The target was the DUF721 domain-containing protein from unclassified Candidatus Latescibacteria.

Target sequence: MRESKGHPSSISELLRELISDLGIEKRLAETRVCQIWKEVVGEGLSRETAVVSIKRGRLFVKVRTPSWRNELTFLRSQIISKLNRRVGKKVVREIVFL

Starting nanobody, numbered sequentially along the chain: QVQLVESGGGLVQAGGSLRLSCTASGRTFSDLTMAWFRQAPGKERDRVSAITSNGAYTWYHDSVKGRFTISRDNAKNTVYLQMNSLKPEDTAVYYCAASDAVLIDTPADAAYWGQGTQVTVSS

Here is the predicted structure of the unmutated complex.
Amino acid sequence: MRESKGHPSSISELLRELISDLGIEKRLAETRVCQIWKEVVGEGLSRETAVVSIKRGRLFVKVRTPSWRNELTFLRSQIISKLNRRVGKKVVREIVFL
Amino acid sequence: QVQLVESGGGLVQAGGSLRLSCTASGRTFSDLTMAWFRQAPGKERDRVSAITSNGAYTWYHDSVKGRFTISRDNAKNTVYLQMNSLKPEDTAVYYCAASDAVLIDTPADAAYWGQGTQVTVSS
Repeated sequence: MRESKGHPSSISELLRELISDLGIEKRLAETRVCQIWKEVVGEGLSRETAVVSIKRGRLFVKVRTPSWRNELTFLRSQIISKLNRRVGKKVVREIVFL
Repeated sequence: QVQLVESGGGLVQAGGSLRLSCTASGRTFSDLTMAWFRQAPGKERDRVSAITSNGAYTWYHDSVKGRFTISRDNAKNTVYLQMNSLKPEDTAVYYCAASDAVLIDTPADAAYWGQGTQVTVSS
């Protein structure tokens, strides 16, 4: 009977819902990292920086002036530690300042 | 809640030295970034120096580089500012500041402030 075959389309629906949920969860995590960035670097530095993206644990951050890029490089490990602590798991492994 | 208490200010002649201390109570000091600010009469509060929670990164205003040294002792919950070769333009109220952020860049970044200690450098 086609009841099981109708369920392949139902199984496909469940797989699409799972994939959509995973995509939403990824986007929510990326949004959370952007919010946490401001909290971790503080108000002043948040105006000098912009989180671009996070890919495979690499956080890409645009920095408005070269002097701040140098300063943030010295702070990199502490920024990573504070970001991951606030997320509650190791999400960021490295930061690339653009 | 964190309370910050500064000490070590006073009157000193130009060329002299002072060591400021700031002791924190109320929560884990080793998680806090610390900074010193100063405010001369009629001026805004300016950042003098800052130190990360683990002490690995320090920052100094150009006007004090080579003369001032920030340090911290997490066992005593204390941050220090050693001020050498003092000049009359160093005269100000010095404030201790603390934050959960990785760096204190402006006064708005500070979550906690001490009441300040006066430093007066006579010529």

All structures and binding effects were predicted computationally, and none was measured.

## Step 1: Positions 53 and 103

The binder variant combining serine 53 to arginine in CDR2 with leucine 103 to isoleucine in CDR3 showed far poorer predicted binding. Ser53 had only grazed target Gln78, whereas Leu103 had rested against target Trp68 and Leu75. The variant could not be placed reliably, so neither arginine's bulk nor isoleucine's branching near the backbone could be singled out. The starting design remained the baseline.

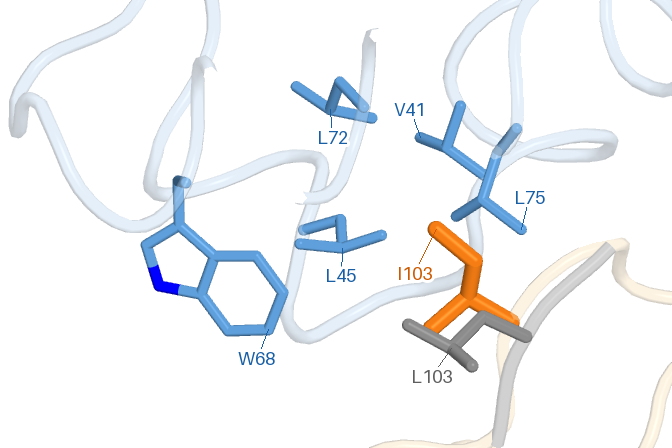
Leucine 103 to isoleucine overlaid on the earlier pose, with the old side chain gray, the new one orange and target residues, including Trp68 and Leu75, blue. Throughout, dashed lines are the polar contacts of just the one model drawn; the description keeps to bonds found in a majority of the models.

## Step 2: Positions 101 and 109

Alanine 101 to valine and aspartate 109 to lysine, both in CDR3, were together expected to weaken the complex. Ala101 had lightly touched target residues 39 to 42 and Lys82, and Asp109 had hydrogen-bonded to the backbone of target Glu43 and Gly44. Lysine cannot accept hydrogen bonds as aspartate does, which may have mattered, although the new geometry was uncertain. Neither change was kept.

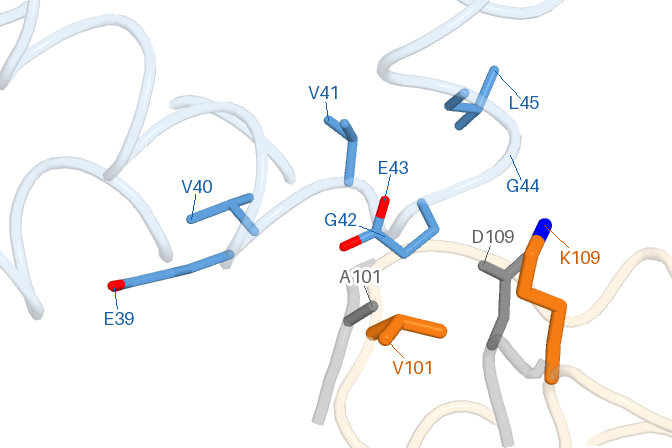
Aspartate 109 to lysine and alanine 101 to valine beside target residues Glu39 to Leu45.

## Step 3: Positions 54 and 57

After the CDR2 changes asparagine 54 to leucine and tyrosine 57 to leucine, the binder was predicted to bind much more loosely. Asn54 had scarcely reached target Gln78, but Tyr57 had hydrogen-bonded to target Glu71 and lain against Phe74 and Leu75. Losing its ring and hydroxyl was a plausible cause, though no dependable model of the complex emerged. The baseline stood.

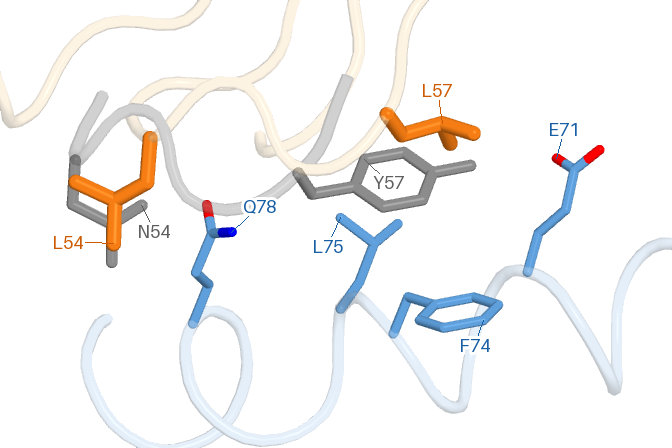
Tyrosine 57 to leucine and asparagine 54 to leucine, with target Glu71, Phe74, Leu75 and Gln78.

## Step 4: Positions 31, 102 and 109

Aspartate 31 to histidine in CDR1, with valine 102 to alanine and aspartate 109 to proline in CDR3, made for a far worse predicted binder. Asp31 had formed a salt bridge with target Arg85. Val102 had nestled among target Val40, Val41, Gln78, Ile79 and Lys82, its backbone bonded to that of Val40. Alanine would fill less of this space, and proline could not reproduce the hydrogen bonds of Asp109. The variant had no clear binding orientation and was set aside.

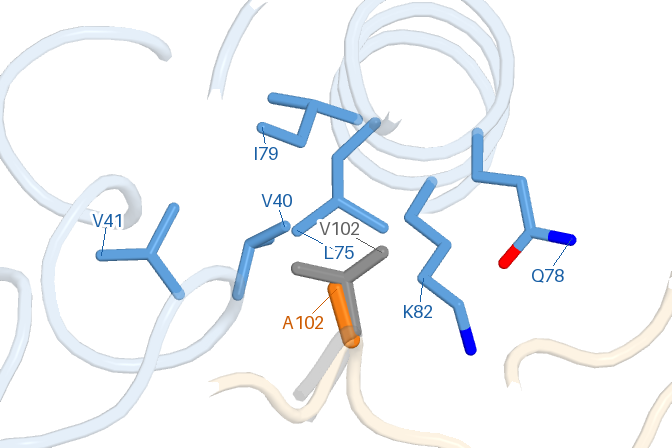
Valine 102 to alanine among target Val40, Val41, Gln78, Ile79 and Lys82.

## Step 5: Position 52

Threonine 52 to isoleucine, in CDR2, left predicted affinity about the same. Thr52 had both touched and hydrogen-bonded to target Gln78. Ile52 kept the contact without the bond and reached target Leu75, as binder Val102 now did too. Added nonpolar contact perhaps offset the lost hydrogen bond. The baseline retained threonine.

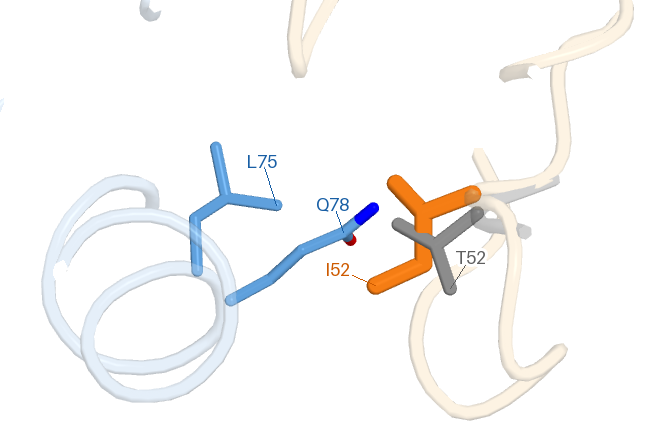
Threonine 52 to isoleucine beside target Leu75 and Gln78.

## Step 6: Positions 54, 57 and 103

The variant carrying asparagine 54 to aspartate, tyrosine 57 to phenylalanine and leucine 103 to phenylalanine showed essentially unchanged computed binding. In CDR2, Asp54 gained a hydrogen bond to target Gln78, while Phe57 stayed against target Phe74 but lost Glu71 and Leu75. In CDR3, Phe103 added target Leu45 to the existing Trp68 and Leu75 contacts. Gains and losses may have cancelled, and nothing was carried forward.

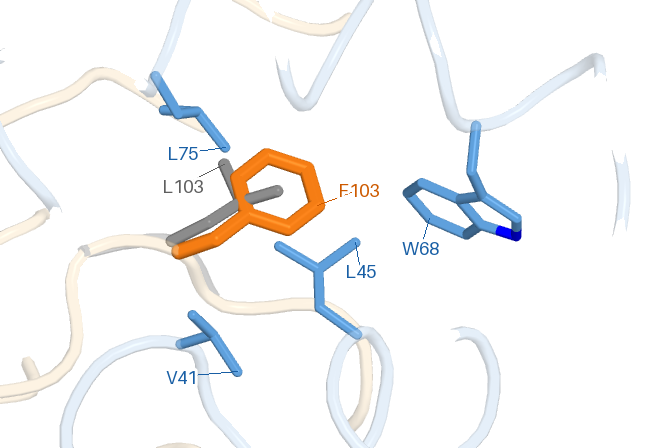
Leucine 103 to phenylalanine, with target Val41, Leu45, Trp68 and Leu75.

## Step 7: Positions 100 and 103

Aspartate 100 to tyrosine and leucine 103 to phenylalanine, in CDR3, were expected to leave the complex about as stable as before. Tyr100 preserved the backbone hydrogen bond to target Lys82, suggesting that this bond depended little on the side chain. Phe103 met target Leu75 but this time lost Trp68. The starting design was still the baseline.

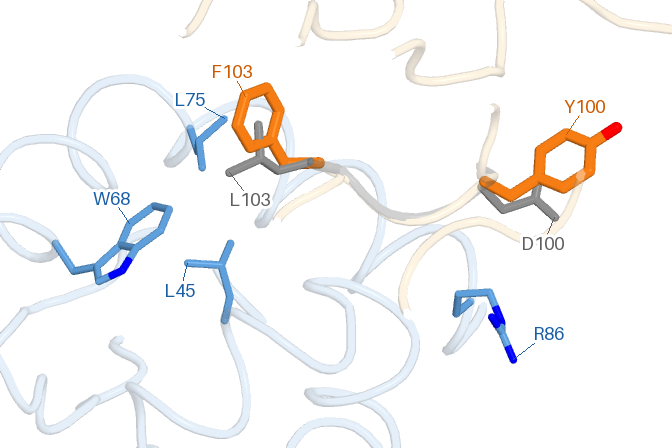
Leucine 103 to phenylalanine and aspartate 100 to tyrosine, with target Leu45, Trp68, Leu75 and Arg86.

## Step 8: Position 101

After alanine 101 to glycine in CDR3, the binder was modelled as binding far more loosely. Ala101 had made only glancing contacts around target Val40 and Lys82, and the variant could not be positioned with confidence, so contacts did not explain the loss. Glycine may have made the loop too flexible to hold its binding shape. Alanine was retained.

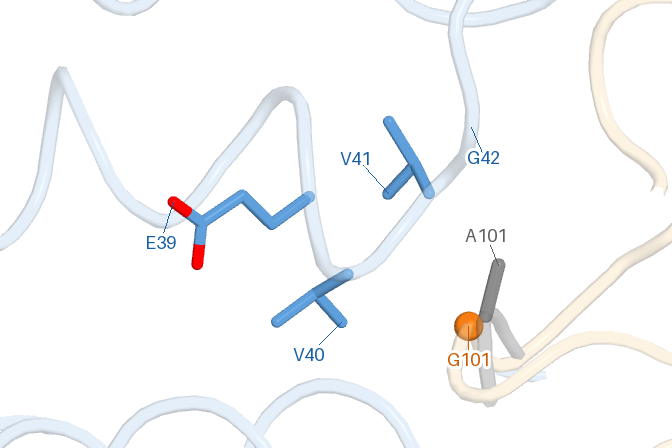
Alanine 101 to glycine next to target Glu39, Val40, Val41 and Gly42.

## Step 9: Position 106

Against the target, threonine 106 to isoleucine in CDR3 made for a far better predicted binder. Thr106 had no persistent contact, whereas Ile106 lay against target Glu43 and Gly44 at the start of a helix. Glycine leaves the backbone accessible, and the larger, nonpolar isoleucine probably covered this surface more effectively. This variant became the baseline.

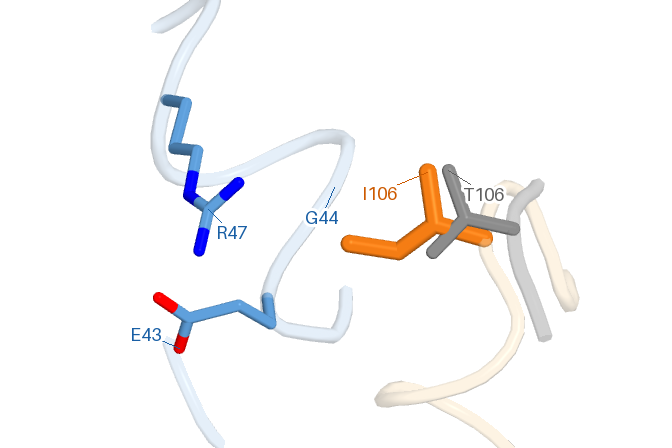
Threonine 106 to isoleucine, with target Glu43, Gly44 and Arg47.

## Step 10: Positions 54, 101 and 109

Asparagine 54 to proline, alanine 101 to valine and aspartate 109 to isoleucine together lowered predicted affinity sharply. In the new baseline, binder Asn54 hydrogen-bonded to target Gln78, while binder Asp109 touched target Gly42 and bonded to the backbone of Glu43 and Gly44. Neither replacement had a polar side chain to do likewise, and valine may have crowded CDR3 where Ala101 had skimmed the target. No trustworthy structure was available to test this, and the changes were dropped.

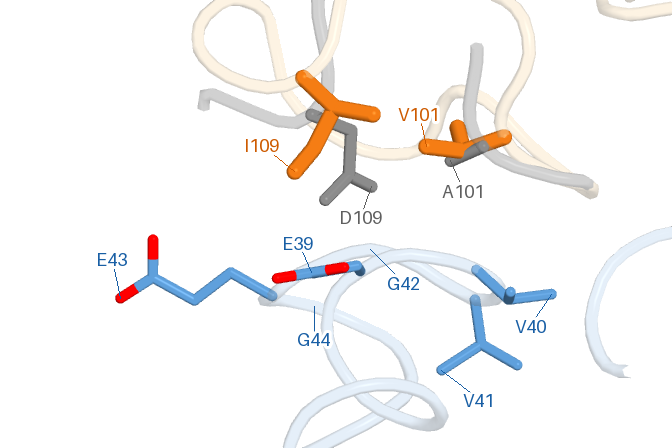
Alanine 101 to valine and aspartate 109 to isoleucine along target residues Glu39 to Gly44.

## Step 11: Position 52

The threonine 52 to tyrosine variant showed much poorer predicted binding. The CDR2 tyrosine kept threonine's contact with target Gln78 and added Lys82, while binder Leu103 gained contact with target Trp68. These additions did not account for the decline, though the ring may have been too bulky for a site that had tolerated isoleucine. The baseline was unchanged.

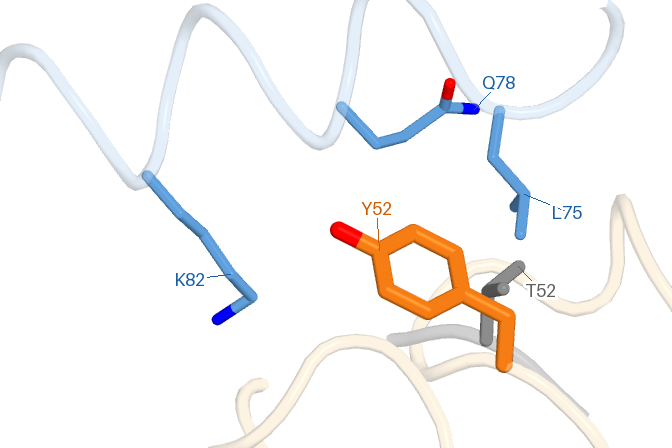
Threonine 52 to tyrosine near target Leu75, Gln78 and Lys82.

## Step 12: Positions 57, 102 and 106

Tyrosine 57 to leucine, valine 102 to alanine and isoleucine 106 to threonine were expected to weaken the complex greatly. Each shrank a binder side chain that had covered part of the target: Tyr57 on Glu71, Phe74 and Leu75, Val102 on Gln78, Ile79 and Lys82, and Ile106 on Glu43 and Gly44. Packing was probably lost in both CDR2 and CDR3, although the variant's placement was unresolved. It was discarded.

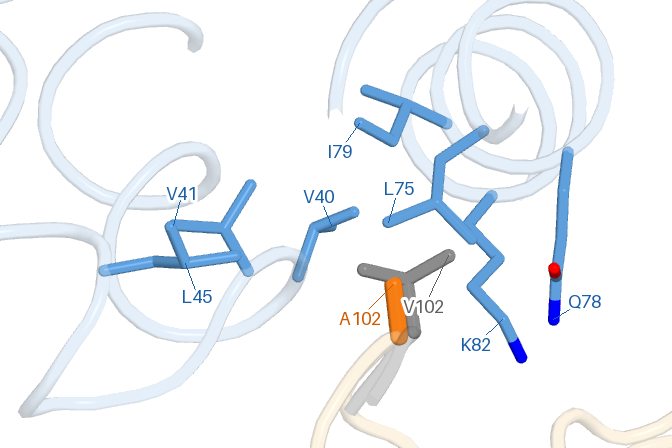
Valine 102 to alanine, with target residues including Val40, Gln78, Ile79 and Lys82.

## Step 13: Positions 33 and 105

After threonine 33 to serine in CDR1 and aspartate 105 to threonine in CDR3, the binder was predicted to bind much more tightly. Position 33 made no lasting target contact in either form. Asp105 had lain against target Gly44 and Trp68, whereas Thr105 met Leu45 and Trp68. An uncharged side chain with a methyl group plausibly suited these hydrophobic neighbours better, although an indirect effect of Ser33 could not be excluded. Both changes joined the baseline.

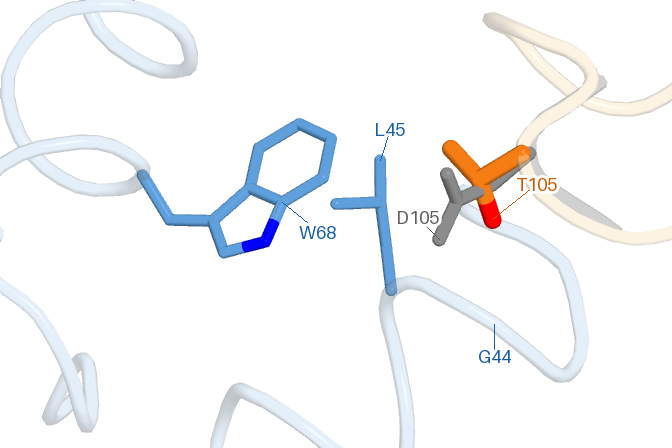
Aspartate 105 to threonine beside target Gly44, Leu45 and Trp68.

## Step 14: Positions 52, 103 and 107

Threonine 52 to asparagine, leucine 103 to phenylalanine and proline 107 to glutamate made for a better predicted binder. In CDR2, where Thr52 had simply rested on target Gln78, Asn52 hydrogen-bonded to it and touched Leu75, and binder Ser53 gained its own bond to Gln78. In CDR3, Phe103 only brushed target Val41 and Leu75, loosening leucine's contact with the latter, and position 107 still had no steady partner. The new hydrogen bonds offered a possible explanation, but their effect was not isolated. All three changes were carried forward.

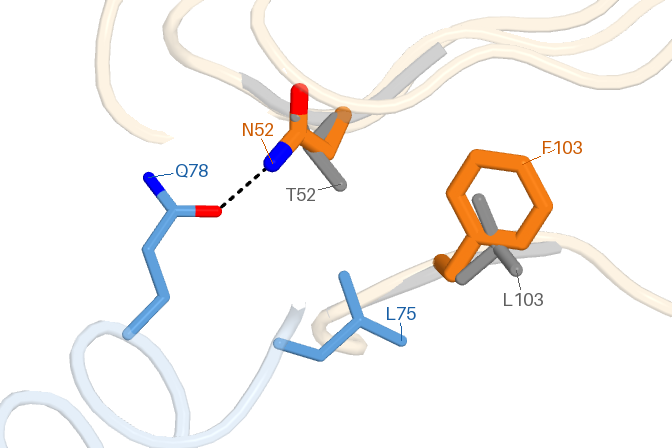
Threonine 52 to asparagine and leucine 103 to phenylalanine, with target Leu75 and Gln78.

## Step 15: Positions 54, 103 and 106

The combined effect of asparagine 54 to glutamine, phenylalanine 103 to arginine and isoleucine 106 to tyrosine was a large fall in computed affinity. Binder Gln54, like asparagine, hardly met target Gln78. In CDR3, Arg103 lay against target Leu45 and Leu75 and formed a salt bridge with Glu71, while Tyr106 kept target Gly44 but lost Glu43. Binder Thr105 shifted from target Leu45 to Gly44, and binder Asp109 gained packing against Glu43. Placing a charge among hydrophobic residues may have cost more than the salt bridge returned, or tyrosine may have fitted poorly. The baseline stood.

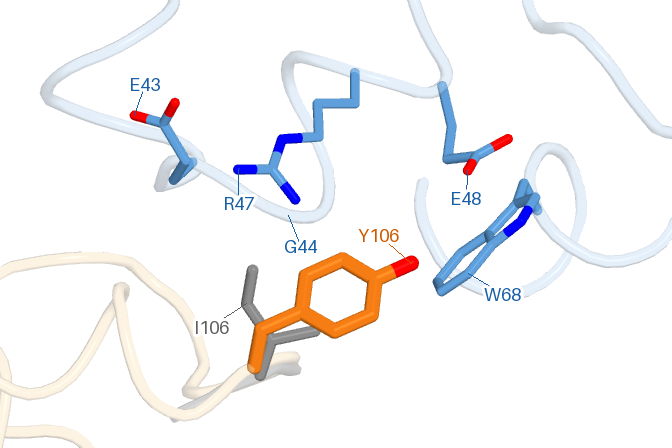
Isoleucine 106 to tyrosine, with target Glu43, Gly44, Arg47, Glu48 and Trp68.

## Step 16: Positions 54, 57 and 105

The variant with asparagine 54 to lysine, tyrosine 57 to phenylalanine and threonine 105 to isoleucine showed poorer predicted binding. In CDR2, Lys54 settled against target Gln78, and Phe57 kept the ring contacts but lost the hydrogen bond to target Glu71. In CDR3, Ile105 added target Gly44, while Val102 lost target Lys82. The missing hydroxyl may have contributed, although Phe57 had been tolerated alongside other changes in step 6. None of these changes was adopted.

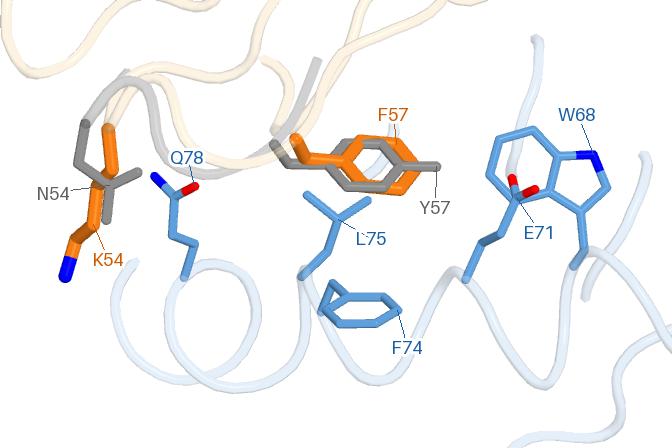
Tyrosine 57 to phenylalanine and asparagine 54 to lysine near target Glu71, Phe74, Leu75 and Gln78.

## Step 17: Positions 102, 106 and 109

Valine 102 to leucine, isoleucine 106 to tyrosine and aspartate 109 to lysine, all in CDR3, were expected to weaken the complex severely. Val102 had fitted against target Leu75, Gln78, Ile79 and Lys82, while Ile106 and Asp109 had held target Glu43 and Gly44. Larger side chains and a reversed charge could have disrupted both sites, but no credible arrangement of the complex was found. The changes were not kept.

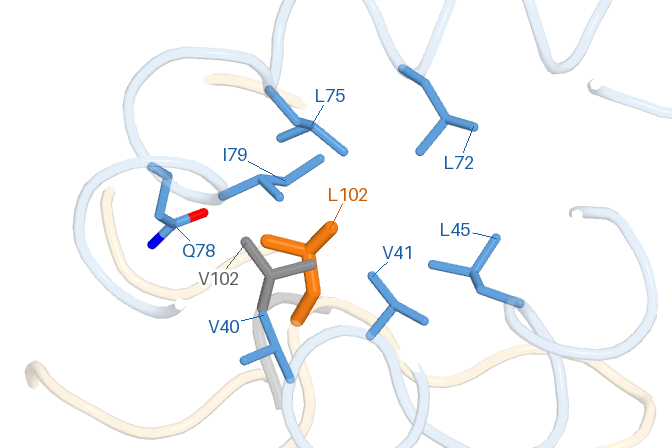
Valine 102 to leucine among target Val40, Val41, Leu75, Gln78 and Ile79.

## The final design and the target's preferences

The best design was that of step 14, predicted to bind far better than the starting nanobody. It differed from the start in carrying Ser33, Asn52, Phe103, Thr105, Ile106 and Glu107.

Final sequence: QVQLVESGGGLVQAGGSLRLSCTASGRTFSDLSMAWFRQAPGKERDRVSAINSNGAYTWYHDSVKGRFTISRDNAKNTVYLQMNSLKPEDTAVYYCAASDAVFITIEADAAYWGQGTQVTVSS

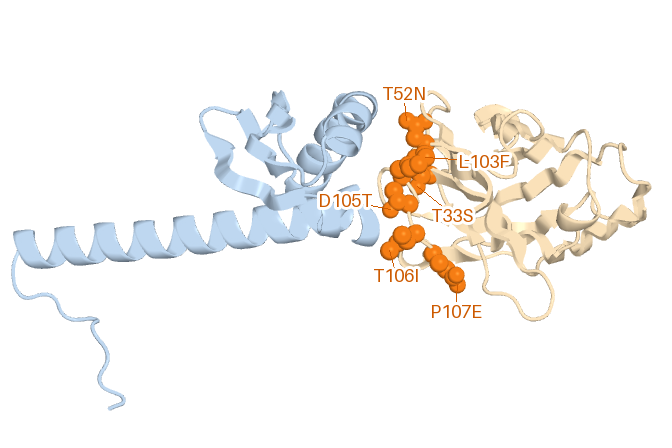
The final complex, with the target pale blue, the binder pale orange and side chains that differ from the start as orange spheres.

The predictions favored a CDR3 fitted closely to the target's helices. Isoleucine at binder position 106, against target Glu43 and Gly44, was the only gain traced to a single change. The favored loop also placed a small, uncharged Thr105 against target Leu45 and Trp68, a compact, hydrophobic Val102 against target Leu75 to Lys82, and a hydrogen-bond acceptor, Asp109, at the backbone of target Glu43 and Gly44. Backbone hydrogen bonds linked binder Val102 to target Val40, and binder Asp31 and Asp100 to target Lys82. In CDR2, the predictions favored small polar residues at 52 and 53 to bond with target Gln78, and tyrosine at 57 to cover target Phe74 and Leu75 while bonding to Glu71.

The clearest things to avoid in the binder were glycine at 101 and tyrosine at 52, each strongly disfavored alone. Removing the ring at 57, resizing Val102, replacing Asp109, and introducing valine at 101, arginine at 103 or tyrosine at 106 were also disfavored, though only tested in combinations. Additional contacts did not by themselves mean tighter predicted binding.